# Reading a Nanobody Interface, Change by Change

A histidine sits in a loop just past the end of a helix, in the midst of the site this nanobody is modelled to cover. The target is a plasmid stabilization system protein from Pseudomonadota, or possibly one domain of it. Every structure and binding effect here is computed, and however believable, none has been measured.

Target sequence: MVLAPRALADLKRLTDFLLQADAPATAAETLPILQSGFAVLREHPLIGRKVEHDLRELVISRGRTGCVALYDYDAGRDVVVVLAVRHRREGG

Starting nanobody: DVQLVESGGGLVQPGGSLRLSCAASGRTSSIYLSGWFRQAPGKEREFIGAILGSDRITYYALSEKGRFTISRDNSKNTLYLQMNSLRPEDTAVYYCAAHLEGEKDRKLDFGYWGQGTLVTVSS

Computed backbone of the complex, before any changes:
Amino acid sequence: MVLAPRALADLKRLTDFLLQADAPATAAETLPILQSGFAVLREHPLIGRKVEHDLRELVISRGRTGCVALYDYDAGRDVVVVLAVRHRREGG
Amino acid sequence: DVQLVESGGGLVQPGGSLRLSCAASGRTSSIYLSGWFRQAPGKEREFIGAILGSDRITYYALSEKGRFTISRDNSKNTLYLQMNSLRPEDTAVYYCAAHLEGEKDRKLDFGYWGQGTLVTVSS
């Protein structure tokens, strides 16, 4: 599994925003939720919904907290490339 | 081994709701993921979502409208799919599936499957 530069920037942005907004409980849940989703994608790379350009999205939820991962699966190399992540509050 | 049996399918009107059940038996403590698929006539099997065996984290492939919710009752070893605001396009055979710890899935083919339950959404 590889995280593209945009996905790494998204992780930093989400963490920084939550810490600046004094929401430590939400920040504490977001990374574990994403890590759980990344672990599942390593073993089940095709569970995400196909979107434009043969990319895939996976919604990962726990209670009211949720994230969306945009990724590509390179079947020839058996590699998941995570292209972007977002908290569900950033979009519908 | 693990055995899965779906129930709760049937005929429902558009806009209605239905809850499907999947009873698991056998080595249920080895389940890593369990979830739901569906297959409409003439179409490929579609992953709906799954729940992690040890946590309450759920994974969905379907639309973000939130019409479908997956849950599990560990005391009954039963997985549920709550479907609301049903549409004719939701007509399909719905399958429960499980993936055990230590198994790999590169083809979206969980190792264990139920027989399927038919849901028909029609006036």
């Amino acid at each position: 599994m590889v995280l593209a530069p945009r996905a790494l920037a998204d992780l930093k942005r989400l963490t920084d925003f939550l810490l600046q907004a004094d929401a430590p409980a939400t920040a504490a849940e977001t990374l574990p939720i994403l890590q759980s989703g990344f672990a599942v994608l390593r073993e089940h790379p095709l569970i995400g919904r196909k979107v434009e350009h043969d990319l895939r999205e996976l919604v990962i939820s726990r209670g009211r907290t949720g994230c969306v991962a945009l990724y590509d699966y390179d079947a020839g190399r058996d590699v998941v490339v995570v292209l972007a992540v977002r908290h569900r509050r950033e979009g519908g | 081994d693990v055995q899965l049996v779906e129930s709760g399918g049937g005929l429902v009107q558009p806009g209605g709701s239905l809850r499907l059940s999947c009873a698991a038996s056998g080595r249920t403590s080895s389940i890593y993921l369990s979830g739901w698929f569906r297959q409409a006539p003439g179409k490929e099997r579609e992953f709906i979502g799954a729940i992690l065996g040890s946590d309450r984290i759920t994974y969905y492939a379907l639309s973000e409208k939130g019409r479908f919710t997956i849950s599990r009752d560990n005391s009954k070893n039963t997985l549920y799919l709550q479907m609301n605001s049903l549409r004719p396009e939701d007509t399909a055979v719905y399958y429960c599936a499980a993936h055990l710890e230590g198994e790999k899935d590169r083809k979206l083919d969980f190792g264990y499957w139920g027989q399927g339950t038919l849901v028909t959404v029609s006036s």

Residues are numbered sequentially along each chain, with no antibody numbering scheme. The histidine is target His44, and the binder's CDR3 loop gathers around it. CDR2 lies along a target strand and reaches across to the helix. Each candidate changes the binder and is compared with the parent sequence, meaning the best design up to that point.

## Candidate 1

Q: What does His99→Tyr do in CDR3?

A: Predicted affinity decreases, and the parent sequence stays. Binder His99 rests against target His44, whereas the tyrosine variant cannot be placed reliably. The longer ring may not fit this space.

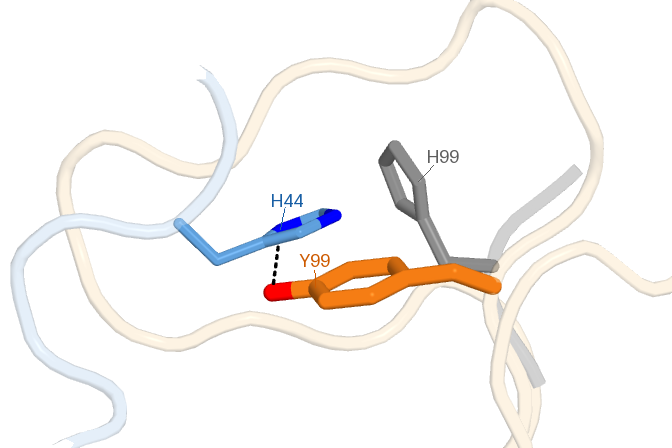
His99→Tyr beside target His44, with the old side chain gray, the new one orange and the target's residues blue. These views use one predicted model apiece and draw its polar contacts as dashes; some don't hold up in repeat predictions, and the text doesn't count them.

## Candidate 2

Q: How does Thr58→Phe + Arg106→Gly fare, with one change in CDR2 and one in CDR3?

A: The pair is predicted to bind better and becomes the parent sequence. Binder position 58 keeps its backbone hydrogen bond to target Ser61, which needs no particular side chain. Arg106 had a salt bridge to target Asp78, a hydrogen bond to the Arg42 backbone and contact with Pro45; glycine only grazes target Glu43 and His44. These contacts do not explain the gain, and this comparison alone credits neither change.

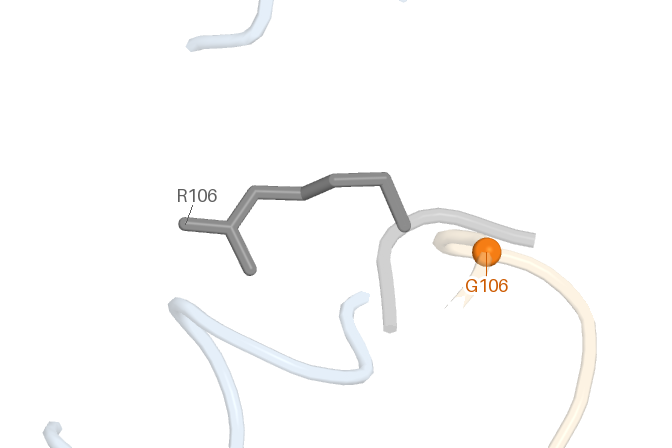
Arg106→Gly, with the old binder laid onto the new pose and no target residue near enough to draw.

## Candidate 3

Q: What happens with Gly106→Arg, leaving Phe58 in place?

A: Computed binding goes down, so glycine stays. Arginine regains its salt bridge to target Asp78, though not its bond to the Arg42 backbone. In this setting, the charge pair perhaps fails to repay the cost of immobilizing a long side chain.

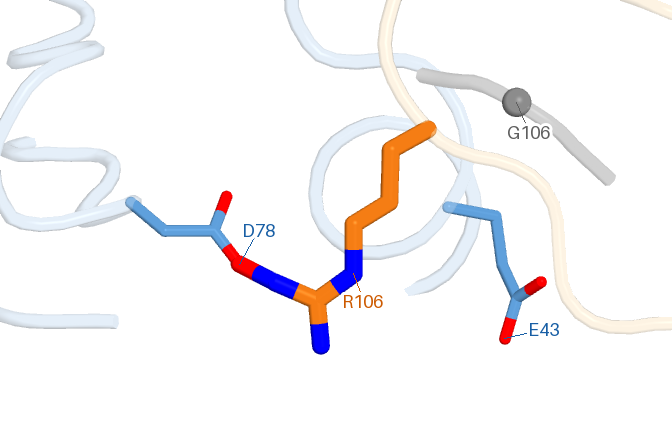
Gly106→Arg with target Glu43 and Asp78.

## Candidate 4

Q: Leu33→Val + His99→Trp shrinks a CDR1 side chain and enlarges one in CDR3. What follows?

A: The calculation strongly disfavors the pair, and it is dropped. In the parent sequence, Leu33 brushes target Val40 and His44, while His99 lies against target Glu43 and His44 and hydrogen-bonds to the latter. The variant has no dependable pose. Crowding at 99 would agree with the tyrosine result, but valine may share the blame.

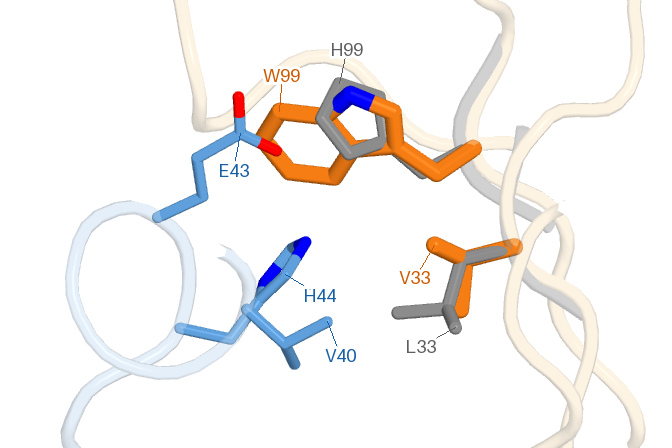
Leu33→Val + His99→Trp laid onto the earlier design's pose, with target Val40, Glu43 and His44.

## Candidate 5

Q: How does CDR2 respond to the large aromatics of Arg56→Tyr + Phe58→Trp?

A: Predicted affinity decreases sharply, and neither is kept. Binder Arg56 had only skimmed target Ser61 and Arg62, and Phe58 bonded to Ser61 through its backbone. The new complex is too uncertain to read. Bulk might disturb the loop's fit along the target strand, but the old contacts do not settle the cause.

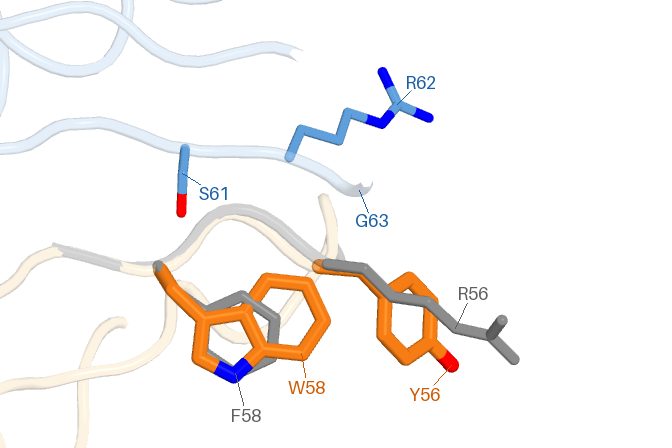
Arg56→Tyr + Phe58→Trp with target Ser61, Arg62 and Gly63.

## Candidate 6

Q: What comes of Asp105→Tyr, which trades a CDR3 charge for a ring?

A: Computed binding goes up by a large margin, making this the parent sequence. Asp105 had hydrogen-bonded to target His44. Tyrosine makes no lasting target contact, but the backbone of binder Lys107 now bonds to that histidine. The benefit may therefore be indirect, through a better loop shape or the removal of negative charge near target Glu43.

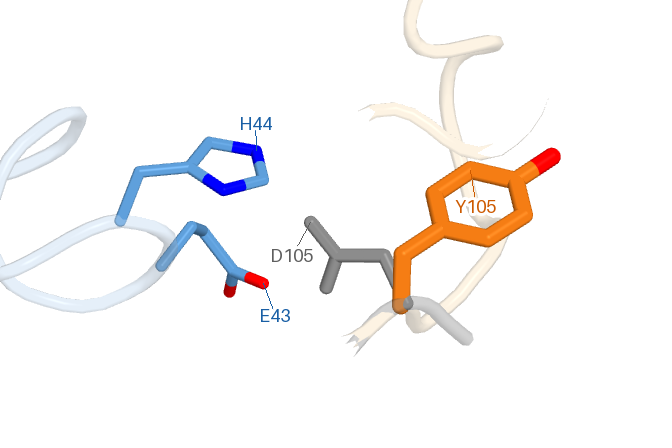
Asp105→Tyr with target Glu43 and His44.

## Candidate 7

Q: Where does Tyr32→Met + Asp55→Ser, spanning CDR1 and CDR2, leave the design?

A: It is predicted to bind worse and is set aside. Binder Tyr32 lightly touched target Ala39 and Val40 on the helix, and Asp55 formed a salt bridge with target Arg62. Neither replacement holds a steady contact. The lost charge pair is a plausible cause, although the two changes are not separated here.

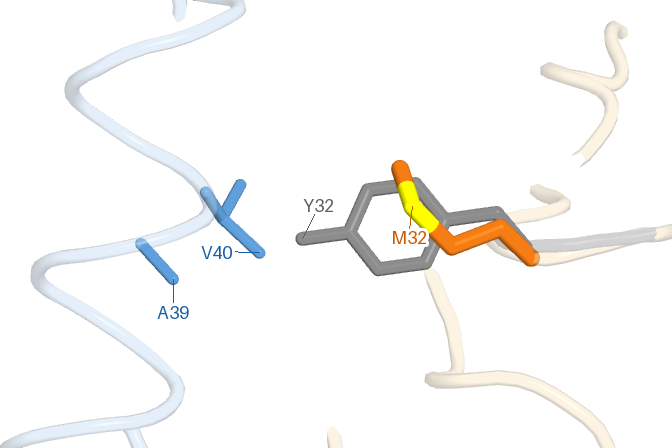
Tyr32→Met with target Ala39 and Val40.

## Candidate 8

Q: Suppose CDR2 and CDR3 each take a glycine, as in Arg56→Gly + Lys107→Gly. What then?

A: This is expected to hurt, and the parent sequence stands. Position 56 remains marginal to the interface. Gly107 keeps the backbone bond to target His44 but gives up lysine's packing against target Pro45, Leu46 and Tyr73. The binder also loses the Asp55 salt bridge and the Gly106 backbone bond to His44, so looser loops may add to the cost.

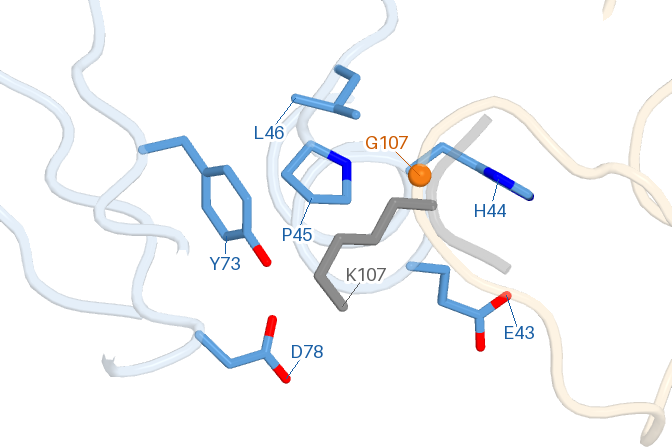
Lys107→Gly with target Glu43, His44, Pro45, Leu46, Tyr73 and Asp78.

## Candidate 9

Q: What is the effect of Leu33→Asn in CDR1 + Asp109→Val in CDR3?

A: Computed binding goes down steeply, and both are discarded. Binder Leu33 had been nestled against target Val40, while Asp109 made only glancing contact with target His44. No trustworthy pose emerges. Polar asparagine would be a poor partner for Val40, though valine at 109 could also upset CDR3.

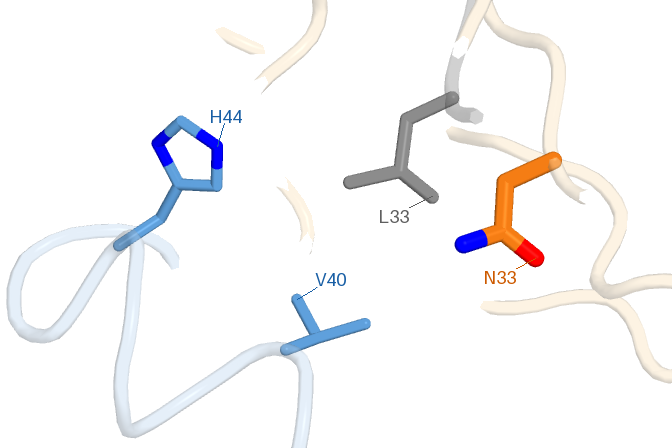
Leu33→Asn with target Val40 and His44.

## Candidate 10

Q: How does a purely hydrophobic side chain do in Lys107→Ile?

A: It is predicted to bind far worse, so lysine remains. Lys107 stretches across target Pro45, Leu46 and Tyr73 while its backbone bonds to His44; with isoleucine, the binder's placement becomes uncertain. Lysine offers a long, flexible hydrocarbon stem, which a shorter side chain branched next to the backbone probably cannot imitate.

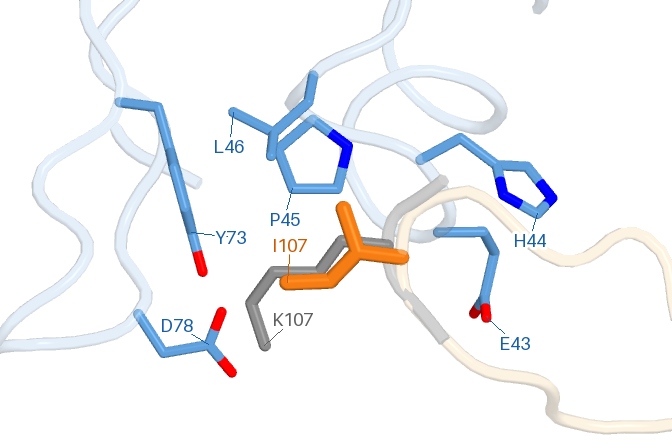
Lys107→Ile with target Glu43, His44, Pro45, Leu46, Tyr73 and Asp78.

## Candidate 11

Q: Phe58→Ser + Tyr59→Asn makes two CDR2 aromatics small and polar. How does that turn out?

A: Predicted affinity decreases greatly, and the pair is not carried forward. Binder Tyr59 had hydrogen-bonded to target Ser36 and lain among Gly37, Val40, Leu58 and Ile60, bridging helix and strand. Asn59 instead bonds through its backbone to target Ser61, as Ser58 also does. Binder Tyr60 moves onto part of the vacated patch, losing its backbone bond to target Val59, and the Asp55 salt bridge disappears. The rearrangement suggests a surface that needs covering.

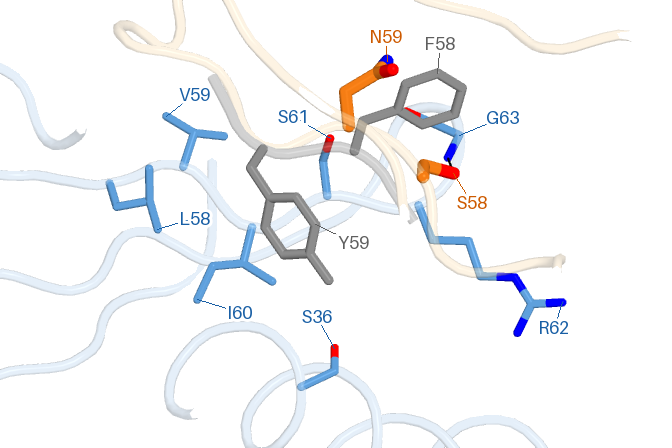
Phe58→Ser + Tyr59→Asn with target Ser36 and the stretch from Leu58 to Gly63.

## Candidate 12

Q: What about Tyr59→Gln by itself?

A: It is heavily disfavored by the calculation, and tyrosine stays. Glutamine merely skirts target Val59, Ile60 and Ser61, and the pose shifts. Binder Leu52 and Phe58 now reach target Val40 and Ser36 respectively, but Asp55 and Ile57 leave target Arg62, and Phe58 loses its backbone bond to Ser61. The tyrosine appears to hold CDR2 in position.

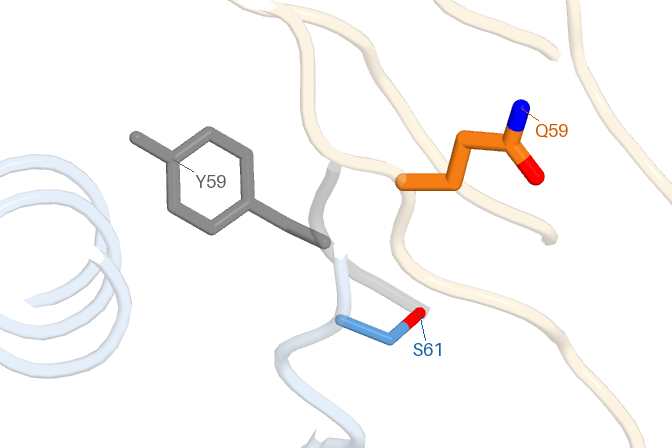
Tyr59→Gln near target Ser61, with the old binder laid onto the new pose.

## Candidate 13

Q: Asp55→Asn keeps the shape and removes the charge. Which way does the prediction move?

A: Computed binding goes down, and aspartate is retained. The salt bridge to target Arg62 vanishes, and asparagine finds no stable contact in its place. Because the two side chains are so alike in size, the negative charge is probably what matters.

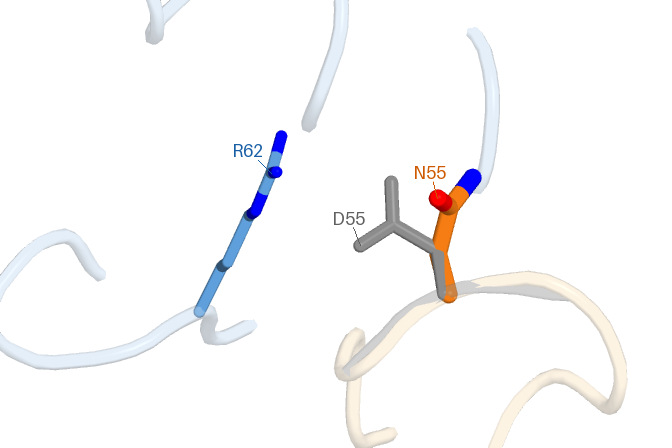
Asp55→Asn with target Arg62.

## Candidate 14

Q: What does a small side chain do in His99→Ala?

A: The variant is predicted to bind worse, so histidine stays. Alanine scarcely reaches target His44, losing the hydrogen bond to it and the contact with Glu43. Binder Tyr32 picks up a bond to His44, but the backbones of Gly106 and Lys107 lose theirs, and the Asp55 salt bridge goes too. With larger and smaller replacements both disfavored, histidine seems to supply a useful combination of size and polarity.

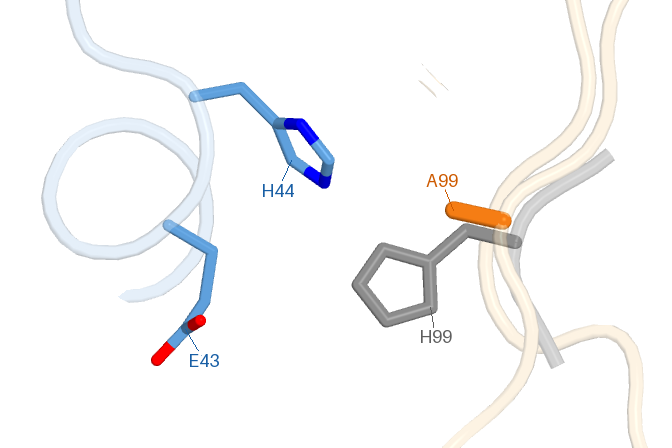
His99→Ala with target Glu43 and His44.

## Candidate 15

Q: How does Tyr59→His compare, with one aromatic ring exchanged for another?

A: Predicted affinity decreases substantially, leaving the parent sequence as it is. Histidine still meets target Val40, Leu58 and Ile60, but loses Gly37 and Ser36, including the hydrogen bond. Binder Asp55 also loses its salt bridge. A ring alone seems insufficient; tyrosine's reach and hydroxyl probably both count.

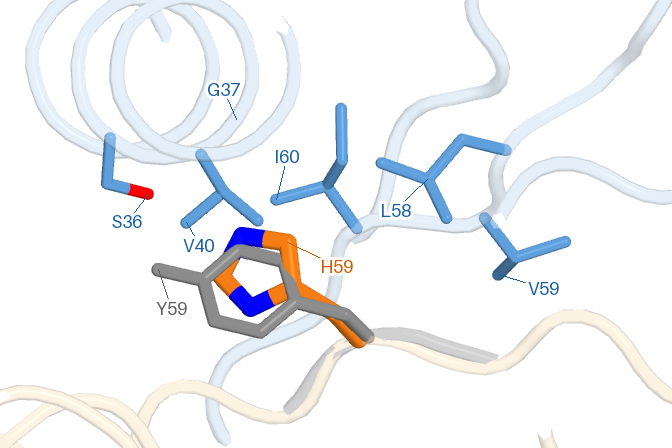
Tyr59→His with target Ser36, Gly37, Val40, Leu58, Val59 and Ile60.

## Candidate 16

Q: What does Gly106→Arg do in the present parent sequence?

A: Predicted affinity increases, and arginine is carried forward. Glycine's backbone bond to target His44 gives way to a salt bridge with target Asp78 and a hydrogen bond to the Arg42 backbone. Binder Lys107 also gains a backbone bond to target Glu43.

The same change is disfavored in candidate 3, where the only difference is aspartate at 105 instead of tyrosine. That neighbor may shape the loop, or compete for arginine's charge, and so decide how well it engages the target.

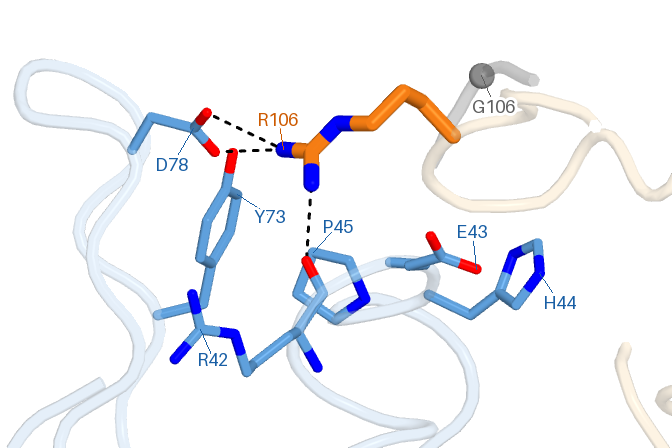
Gly106→Arg with target Arg42, Glu43, His44, Pro45, Tyr73 and Asp78.

## Candidate 17

Q: With Arg106 beside it, how does Lys107→Gly fare alone?

A: It is expected to hurt badly and is not adopted. The backbone bonds to target Glu43 and His44 survive, but contact with target Pro45, Leu46 and Tyr73 is gone, along with the binder's Asp55 salt bridge. This single change indicates that the lysine side chain contributes beyond what its backbone does.

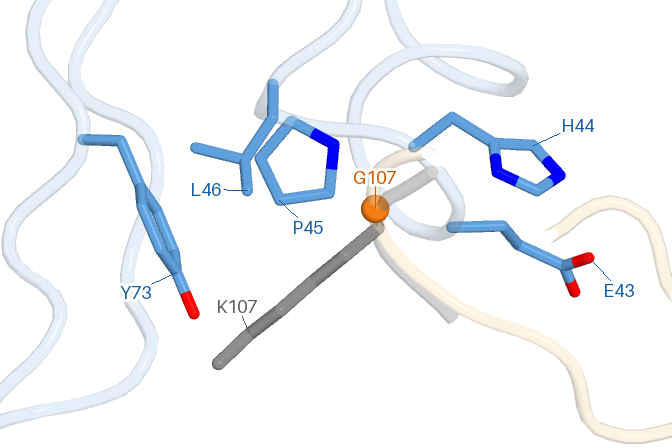
Lys107→Gly with target Glu43, His44, Pro45, Leu46 and Tyr73.

## Candidate 18

Q: Phe110→Tyr adds a hydroxyl in CDR3. What is the result?

A: Computed binding goes down sharply, and phenylalanine stays. Binder Phe110 leans on target His44, while the variant yields no reliable arrangement. The hydroxyl may lack room or a bonding partner, though that cannot be checked without a pose.

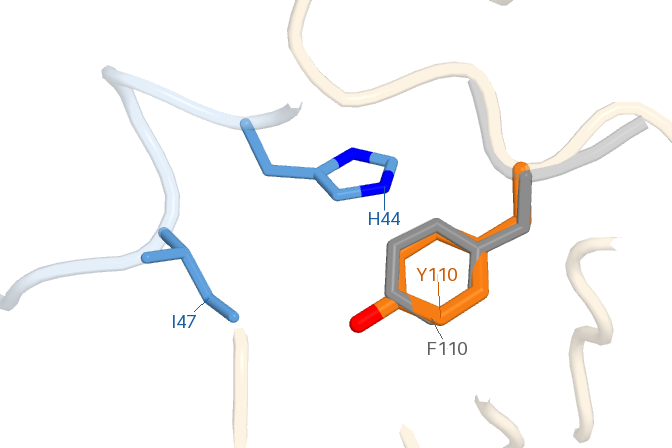
Phe110→Tyr with target His44 and Ile47.

## Candidate 19

Q: How does the combination Tyr32→Met + Phe110→Tyr behave?

A: It is predicted to bind far worse, and the parent sequence is kept. Binder Tyr32 had faint contact with target Ala39, Val40 and Glu43, and Phe110 lay against His44. Again the complex cannot be modelled with confidence. Phe110→Tyr alone causes a large predicted loss, so we learn only that methionine does not rescue it.

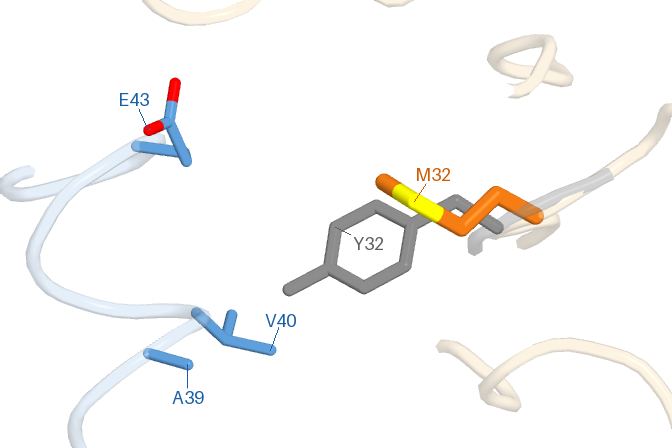
Tyr32→Met with target Ala39, Val40 and Glu43.

## What this target wants

Candidate 16 is the best of the series. It has a confidently modelled interface and is predicted to bind far better than the start, from which it differs by Thr58→Phe + Asp105→Tyr.

Final sequence: DVQLVESGGGLVQPGGSLRLSCAASGRTSSIYLSGWFRQAPGKEREFIGAILGSDRIFYYALSEKGRFTISRDNSKNTLYLQMNSLRPEDTAVYYCAAHLEGEKYRKLDFGYWGQGTLVTVSS

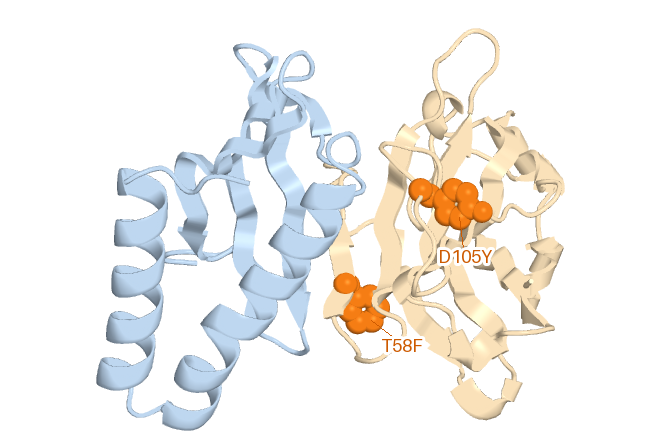
The whole final complex, with the target pale blue, the binder pale orange and the side chains that differ from the start as orange spheres.

On the CDR2 side, the predictions favor tyrosine at binder position 59, covering the patch between helix and strand and bonding to target Ser36. The backbones at 58 and 60 pair with the target strand, and a negative charge at 55 suits target Arg62. Binder Leu33 offers a hydrophobic partner for target Val40, although neither its contribution nor that of Phe58 is isolated.

Around target His44, the predictions favor histidine at binder position 99, phenylalanine at 110, and lysine's long stem at 107, lying over target Pro45, Leu46 and Tyr73. Tyrosine is preferred to aspartate at 105, and with it in place, so is arginine to glycine at 106, reaching target Asp78. Binder Phe47 and Leu108 add hydrophobic contact with target Ile47 but are never varied.

The calculations argue against shrinking 59, neutralizing 55, enlarging or trimming 99, removing or branching the side chain at 107, and adding a hydroxyl at 110. They also caution against judging a salt bridge apart from its loop, since the predicted value of Arg106 depends on the residue next to it.